# Side-chain substitutions in a minibinder against a Maf-like protein

The site on this bacterial Maf-like protein poses a problem of mixed chemistry. Its helices expose aromatic and aliphatic groups, including Tyr71, Phe75, Phe102, Val106 and Leu136, beside charged residues such as Arg63 and Glu130. A binder must cover the former without stranding the latter away from water.

Target sequence: MKSVVFCSSARFAKDLDAFMGRLHALAKEKGMRLTILHPEFAMDQHHLHHLSEKERLKDPVYRAEIAGKVYDHLFRKVRTADICFVYNKDGYIGANVTGELFAAAVLGKMVYALDEKTLMGHYPHDLYEEPSVRKLVHEVISTPEDLLERLI

Starting binder, 74 residues: RRRRSFFFDDDDDEEDVEQFREMILEMGRALGVPRERVERLLDGHRALLRRLAGAHRELPELFREVFDQFEREQ

The predicted pose of the binder on its target:
């Protein structure tokens, strides 16, 4: 059995769900047992949505909630998965995903990414290229079909 | 003056780099990876570490909370 963990910004949750749904359907059609692990995307605290992540982390309730979700994702999913897939839609890699990417690197996991671009900063309008992050990615895979072929 | 030395790149905060490095070392410890292997990773990506430490000053604080939760779950 193969397992894939996805690392993604919550802002891409809808697109990620579609990608994973297609991947699941393809694996089922091929009779492949595939475990798909994904982040727990909490409901954002509405009154904090206008703040940067640095400012949000000053709120102790938000900080504890996000730390708990990062803990669960890292130690229960990223650590156990056979491969890690960074869902960097439009090239964007956020702070939490950056930390999870380093965890995958520390563990020696095979890392794939959605987009060749590696952009950081403030999505969507204040982004800069961080090309050295690409060195932590084994291969860019843009479709569920191509990802399934790597899993076979 | 537009001389070579006019554009200094040494305004990096070495404390940021050390905080980020410590985060990765603690991550490896918590994940059960030998420290020597984590140190080789850090040494092989020194330039990346420096750039990301400046860009993500919030990460060491977040991961300190994550590691505190890990210790409580032990």
């Amino acid at each position: 059995m193969k397992s894939v963990v996805f690392c993604s910004s919550a802002r891409f949750a809808k697109d990620l769900d579609a990608f994973m749904g297609r991947l699941h359907a393809l694996a089922k059609e091929k009779g492949m047992r595939l475990t798909i692990l994904h982040p727990e995307f909490a409901m954002d605290q509405h009154h904090l949505h206008h703040l940067s992540e640095k400012e949000r982390l000053k709120d102790p309730v938000y900080r504890a909630e996000i730390a708990g979700k990062v803990y669960d994702h890292l130690f229960r999913k990223v650590r156990t998965a056979d491969i890690c897939f960074v869902y960097n839609k439009d090239g964007y890699i956020g702070a939490n995903v950056t930390g999870e990417l380093f965890a995958a690197a520390v563990l020696g996991k095979m890392v794939y990414a959605l987009d060749e671009k590696t952009l950081m900063g403030h999505y969507p309008h204040d982004l800069y290229e961080e090309p050295s992050v690409r060195k932590l990615v084994h291969e860019v895979i843009s479709t569920p079909e191509d990802l399934l072929e790597r899993l076979i | 003056r537009r001389r070579r030395s006019f554009f200094f790149d040494d305004d990096d905060d070495e404390e940021d780099v050390e905080q980020f490095r410590e985060m990765i070392l603690e991550m490896g410890r918590a994940l059960g990876v030998p420290r020597e292997r984590v140190e080789r990773l850090l040494d092989g990506h020194r330039a990346l570490l420096r750039r990301l430490a400046g860009a993500h000053r919030e990460l060491p604080e977040l991961f300190r909370e994550v590691f505190d939760q890990f210790e409580r779950e032990q």

All structures and outcomes are computational predictions, with no laboratory measurement behind them. Each step modifies the incumbent, the best design so far, and substitutions are always in the binder.

## Phe41, Ile48 and Pro54

With phenylalanine in place of Leu41, isoleucine in place of Leu48 and proline in place of Gly54, the variant is predicted to be the stronger binder and becomes the incumbent. In helix 3, Phe41 keeps leucine's contacts with target Ala105 and Val106 and adds Phe102 and Leu136. Ile48 gives up target Val133, and Pro54 makes no lasting contact. The ring's wider nonpolar coverage is a plausible cause, though it is not tested alone.

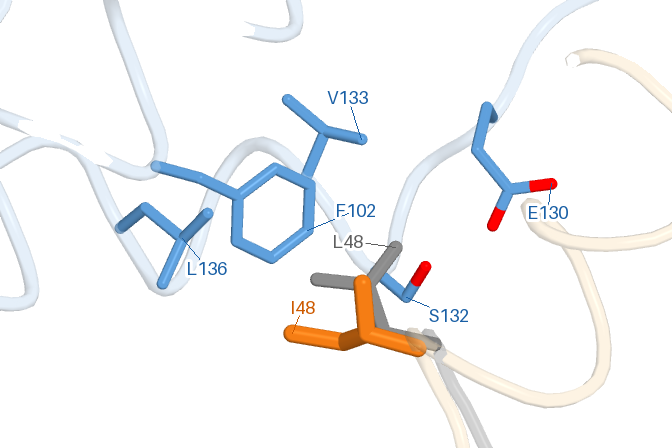
Isoleucine in place of Leu48 near target Phe102, Ser132 and Leu136, with the old side chain gray, the new one orange and target residues blue. Dashes in these pictures mark polar contacts in a single prediction; the description keeps to bonds found in a majority of the models.

## Val20, Tyr31 and Gln56

Valine in place of Phe20, tyrosine in place of Leu31 and glutamine in place of His56 together sharply reduce predicted affinity. The variant has no reliable modelled placement. In the incumbent, Phe20 meets target Phe102, loop residue His56 meets Ala95, and Leu31 sits among Phe75, Arg79, Ala103 and Leu107, where tyrosine may be too bulky.

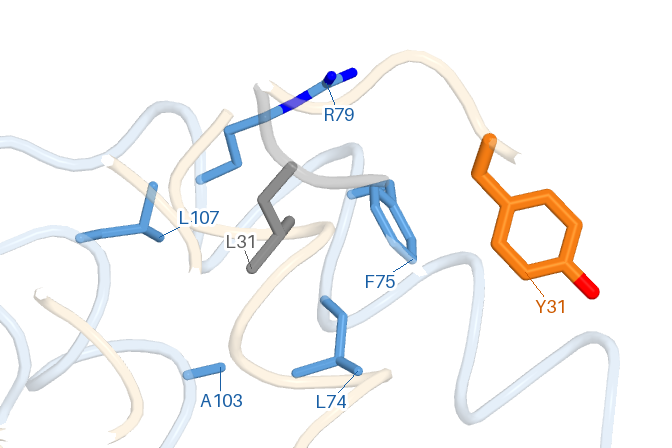
Tyrosine in place of Leu31, overlaid on the incumbent's pose near target Phe75, Ala103 and Leu107.

## Leu37, Asn51 and Leu67

According to the prediction, leucine in place of Arg37, asparagine in place of Arg51 and leucine in place of Phe67 make the binder far worse at holding the target. Its position becomes uncertain. The new side chains cannot reproduce Arg37's hydrogen bond to the target Leu107 backbone or Arg51's salt bridge to Glu130, and the ring touching target Phe75 is gone. Any of these could matter.

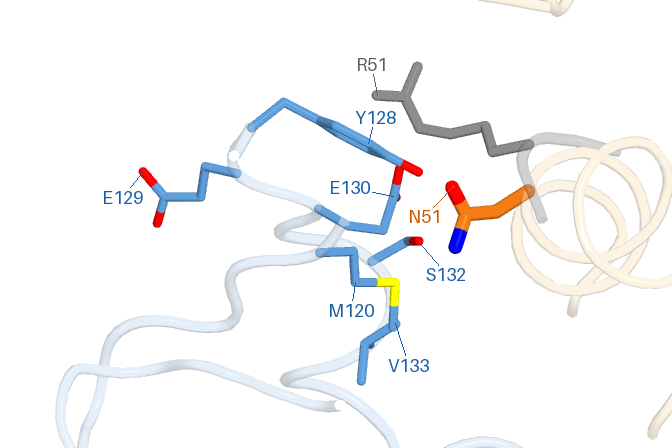
Asparagine in place of Arg51, overlaid on the incumbent's pose near target Tyr128 and Glu130.

## Met41

With methionine in place of Phe41, predicted binding is judged far worse. Of target Phe102, Ala105, Val106 and Leu136, only Val106 stays in contact, and minor gains elsewhere do not compensate. Methionine is nonpolar too, so this isolated substitution suggests that the patch needs the ring's breadth and rigidity.

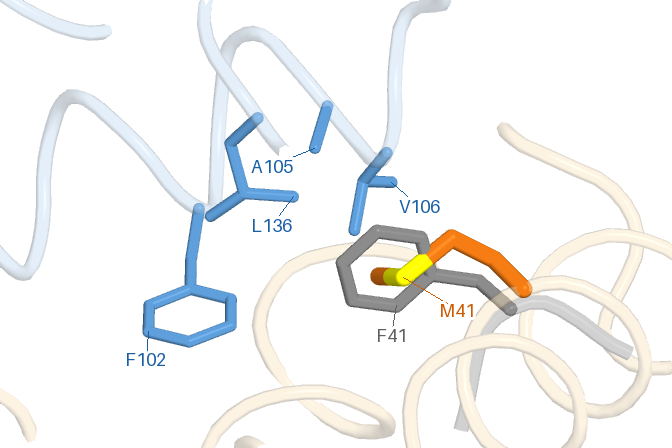
Methionine in place of Phe41 near target Phe102, Ala105, Val106 and Leu136.

## Arg69

Arginine in place of Gln69 gives higher predicted affinity and is carried forward. In helix 4, glutamine only grazes the target, whereas arginine rests against target Gly68. Binder Ala55 also gains a backbone hydrogen bond to target Lys54. Arginine forms no salt bridge, so its reach or a small shift in docking may explain the gain.

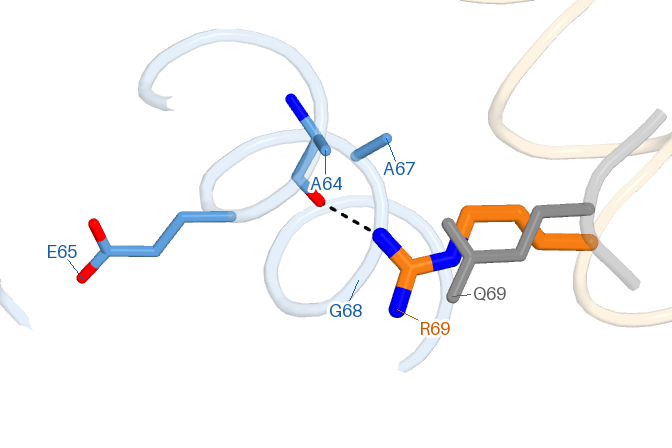
Arginine in place of Gln69 near target Ala64, Glu65, Ala67 and Gly68.

## Ile31

In the prediction, isoleucine in place of Leu31 strongly disfavors complex formation, leaving no dependable docking. The two residues are isomers, but isoleucine branches nearer the backbone and suits helices less well. The hollow between target Phe75, Arg79, Ala103 and Leu107 therefore appears sensitive to shape.

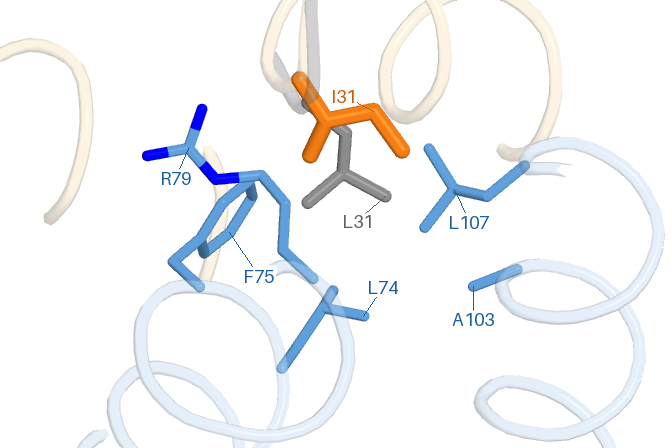
Isoleucine in place of Leu31 near target Phe75, Arg79, Ala103 and Leu107.

## Trp63

Built with tryptophan in place of Phe63, the variant is the weaker binder in the model. The larger ring keeps target Val70 and Gly99 and adds Leu74, but binder Ala55 and Glu58 lose target Lys54. The extra bulk may push helix 4 and the preceding loop out of position.

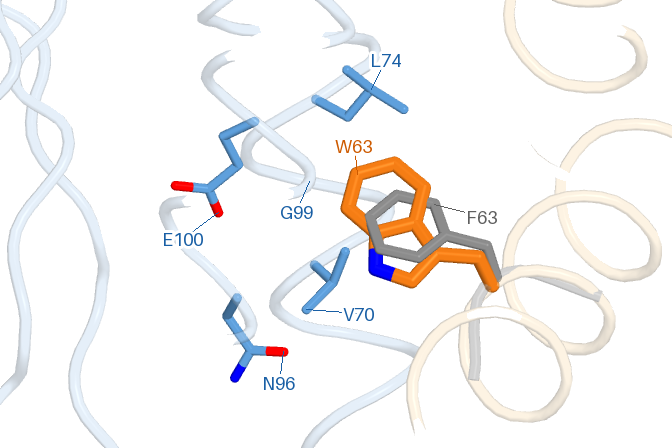
Tryptophan in place of Phe63 near target Val70, Leu74 and Gly99.

## Phe38, Ile58 and Ala62

Phenylalanine in place of Val38, isoleucine in place of Glu58 and alanine in place of Leu62 amount to a large predicted loss of affinity. No credible complex emerges. Val38 lies at the edge of target Val106, and Glu58 beside Lys54, whose charge suits an acid. Alanine is probably too short to cover target Leu57, Ile66 and Ala67 as Leu62 does.

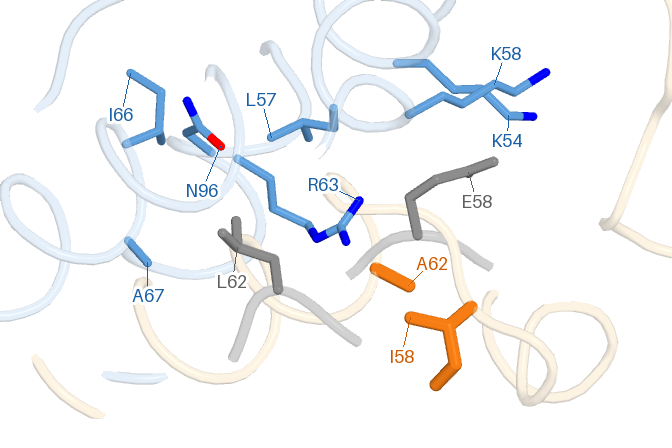
Isoleucine in place of Glu58 and alanine in place of Leu62, overlaid on the incumbent's pose near target Lys54, Leu57 and Ile66.

## Pro53, Glu62 and Glu69

Proline in place of Ala53, glutamate in place of Leu62 and glutamate in place of Arg69 leave the binder far less able to hold the target in the prediction. Its placement is unresolved. Glu62 would bring charge against nonpolar target Leu57 and Ile66, Glu69 discards the favored arginine, and Pro53, away from the interface, could distort helix 3.

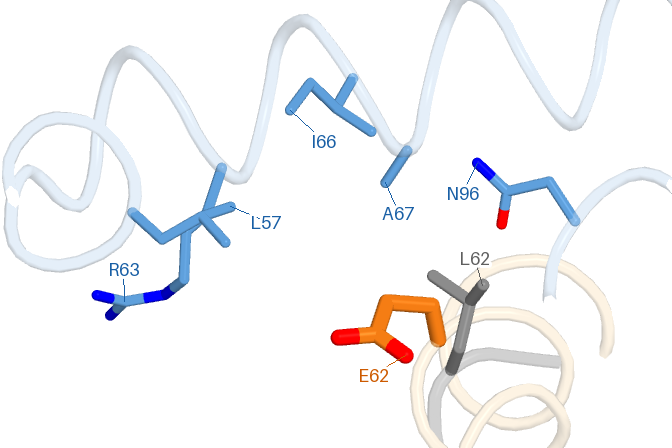
Glutamate in place of Leu62 near target Leu57, Ile66 and Ala67.

## Tyr3, Tyr24 and Val49

With tyrosine in place of Arg3, tyrosine in place of Ile24 and valine in place of Leu49, computed binding is rated far worse. Position 3 stays off the interface. Tyr24 keeps target Phe102, Val49 loses it, and binder Ala55 loses its hydrogen bond. These modest differences do not explain so large a drop.

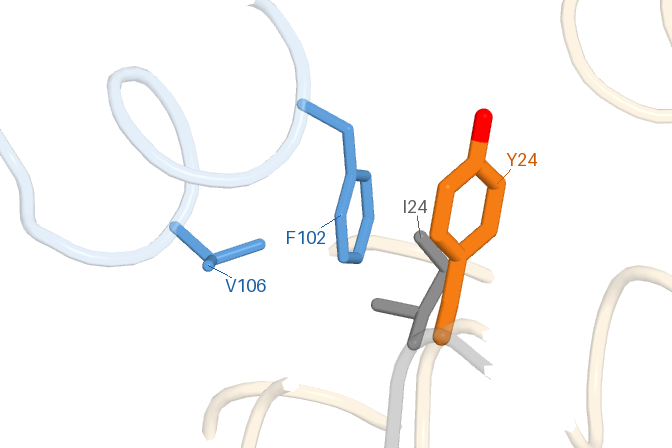
Tyrosine in place of Ile24 near target Phe102 and Val106.

## Met52, Pro57 and Ala65

Methionine in place of Leu52, proline in place of Arg57 and alanine in place of Glu65 raise predicted affinity, and all are kept. Met52 retains target Phe102, Met120, Glu130 and Val133. Ala65 trades a salt bridge with target Arg63 for simple contact. Pro57 stays clear of the target but may stiffen its loop, as neighboring His56 and Glu58 gain target Met120 and Glu53, respectively. Individual contributions remain unknown.

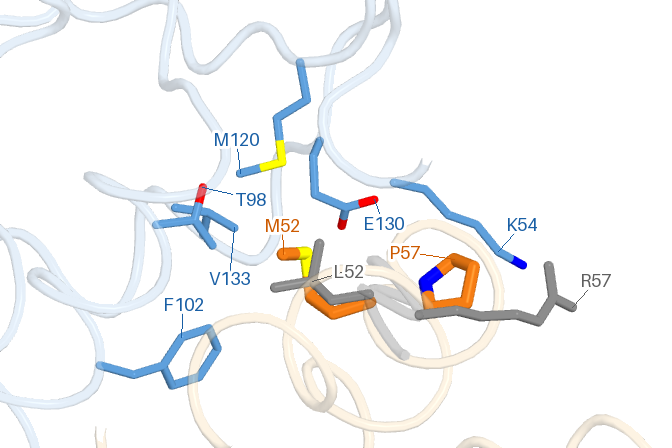
Methionine in place of Leu52 and proline in place of Arg57 near target Lys54, Phe102, Met120 and Val133.

## Met41, Phe45 and Ile58

Methionine in place of Phe41, phenylalanine in place of His45 and isoleucine in place of Glu58 are predicted to hinder complex formation severely. The model finds no trustworthy arrangement. Met41 is already costly alone, and a phenyl ring at 45, on the fringe of target Leu136, does not rescue it. Ile58 also removes the acid beside target Lys54.

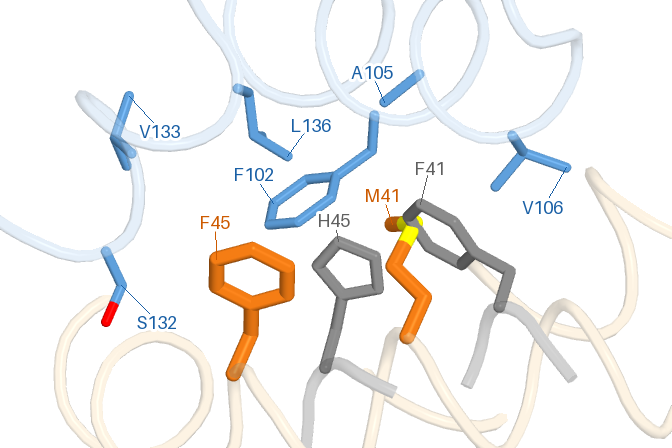
Methionine in place of Phe41 and phenylalanine in place of His45 near target Phe102, Val106 and Leu136.

## Leu57, Phe62 and Tyr70

The variant with leucine in place of Pro57, phenylalanine in place of Leu62 and tyrosine in place of Phe70 is a much weaker predicted binder. Phe62 exchanges target Leu57 for Val70, Tyr70 loses target Phe75, and binder Glu58 loses Glu53 and Lys54. Position 57 still makes no lasting contact. Larger side chains and a looser loop may together unseat helix 4.

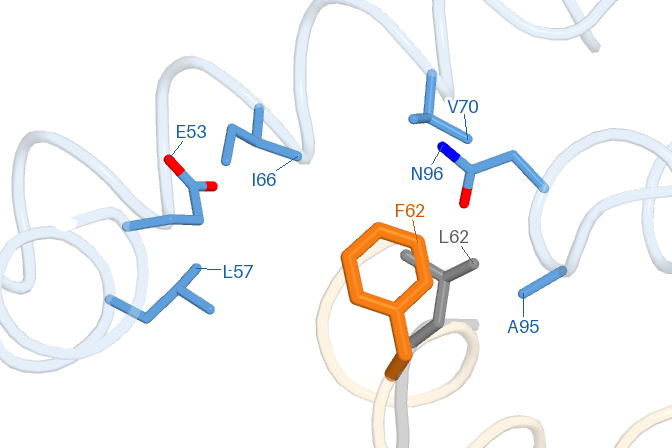
Phenylalanine in place of Leu62 near target Leu57, Ile66, Val70 and Asn96.

## Val41, Asp61 and Asp65

Valine in place of Phe41, aspartate in place of Glu61 and aspartate in place of Ala65 greatly reduce modelled affinity. Val41 loses target Phe102 and Leu136, and binder Met27 and Met52 also leave Phe102. At target Arg63, position 61 swaps its salt bridge for a backbone hydrogen bond, while Asp65 forms a new bridge. The lost nonpolar coverage probably dominates.

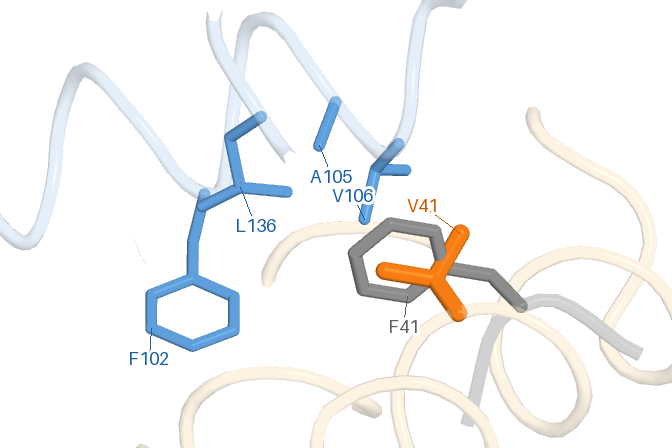
Valine in place of Phe41 near target Phe102, Ala105, Val106 and Leu136.

## Lys20, Ala31 and Tyr41

Lysine in place of Phe20, alanine in place of Leu31 and tyrosine in place of Phe41 are expected to loosen the binder's hold greatly. Docking is again unreliable. Lys20 would set a charge beside target Phe102, Ala31 would underfill the hollow by Phe75, and Tyr41 would add a hydroxyl to a nonpolar patch. Their effects cannot be separated.

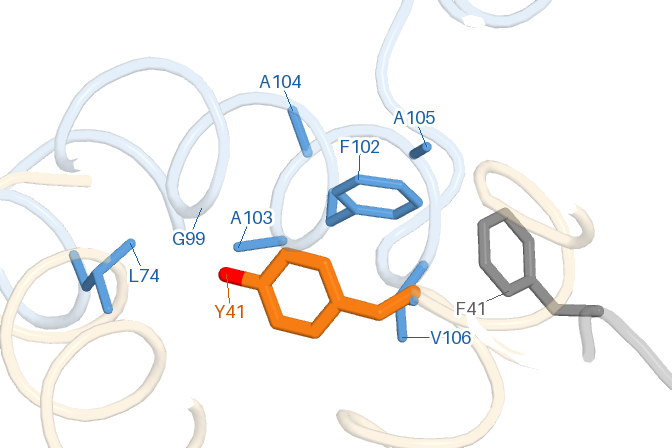
Tyrosine in place of Phe41, overlaid on the incumbent's pose near target Phe102, Ala105 and Val106.

## Arg19, Val49 and Asp61

With arginine in place of Gln19, valine in place of Leu49 and aspartate in place of Glu61, predicted binding is judged better, giving a new incumbent. Arg19 stays off the target and Val49 skims target Phe102. Asp61 again exchanges the Arg63 salt bridge for a backbone hydrogen bond, and binder His56 gains target Ala95. The contacts offer no clear cause, but Val49 and Asp61 are evidently tolerable despite appearing in earlier losses.

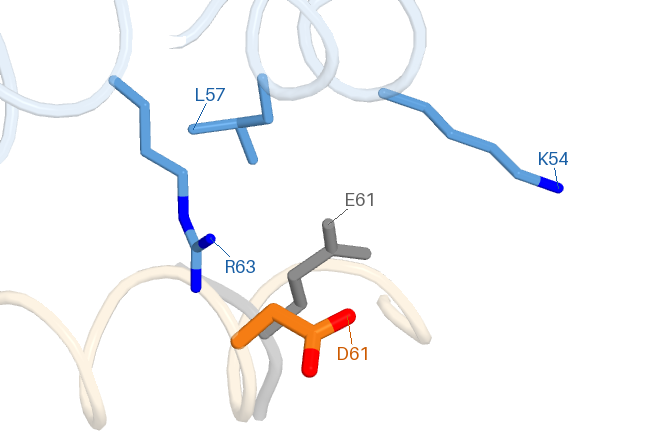
Aspartate in place of Glu61 near target Lys54, Leu57 and Arg63.

## Phe27

Phenylalanine in place of Met27 gives lower predicted affinity. In helix 2, the ring keeps target Ala103 and reaches Leu74 and Gly99 but loses Phe102, while binder His56 loses target Ala95. Flexible methionine may fit this space better than a rigid ring.

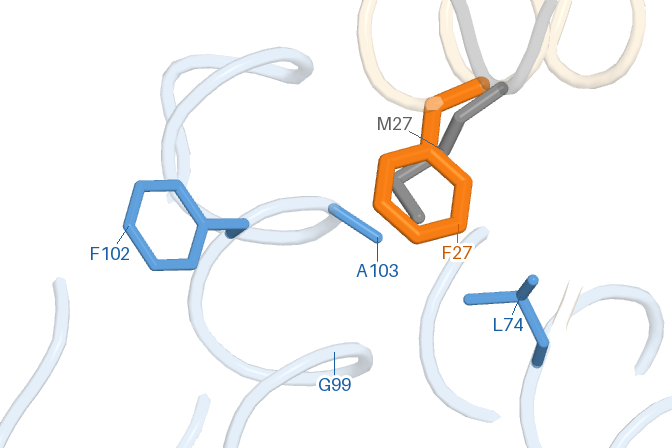
Phenylalanine in place of Met27 near target Leu74, Gly99, Phe102 and Ala103.

## The resulting design

The best design is the incumbent established with Arg19, Val49 and Asp61. It also carries Phe41, Ile48, Met52, Pro54, Pro57, Ala65 and Arg69. It is predicted to bind far better than the starting binder, with a confidently modelled interface.

Final sequence: RRRRSFFFDDDDDEEDVERFREMILEMGRALGVPRERVERFLDGHRAIVRRMAPAHPELPDLFRAVFDRFEREQ

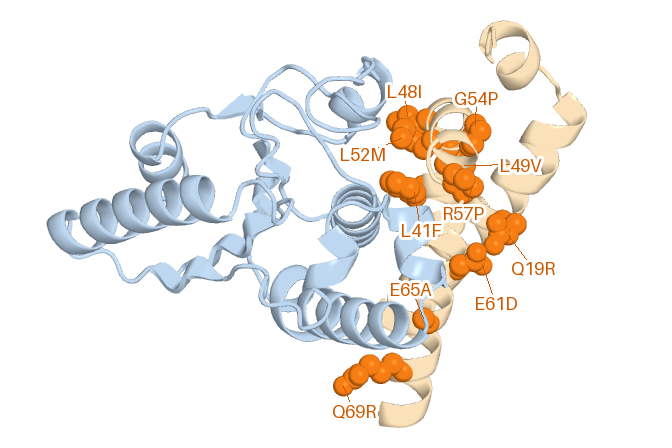
The final complex, with the target pale blue, the binder pale orange and side chains that differ from the start as orange spheres.

## What the target wants from a binder

The predictions favor close nonpolar coverage of target Phe102 and its neighbors, supplied by binder Phe20, Ile24, Met27, Phe41, Ile48 and Met52. Single substitutions give the firmest preferences: a phenyl ring at 41, leucine at 31, flexible methionine at 27, phenylalanine over tryptophan at 63, and arginine over glutamine at 69.

Less directly, they favor nonpolar Leu62, Val66 and Phe70 along the target helix running from Ile66 to Phe75, with Arg51 paired to target Glu130 and Glu58 beside target Lys54. Salt bridges to target Arg63 appear dispensable.

The predictions argue against shrinking position 41, branching near the backbone at 31, and adding bulk at 27 or 63. Charge on the nonpolar face also looks unfavorable, though it is tested only in combination. On this site, a side chain that reaches more of the target does not necessarily improve predicted binding.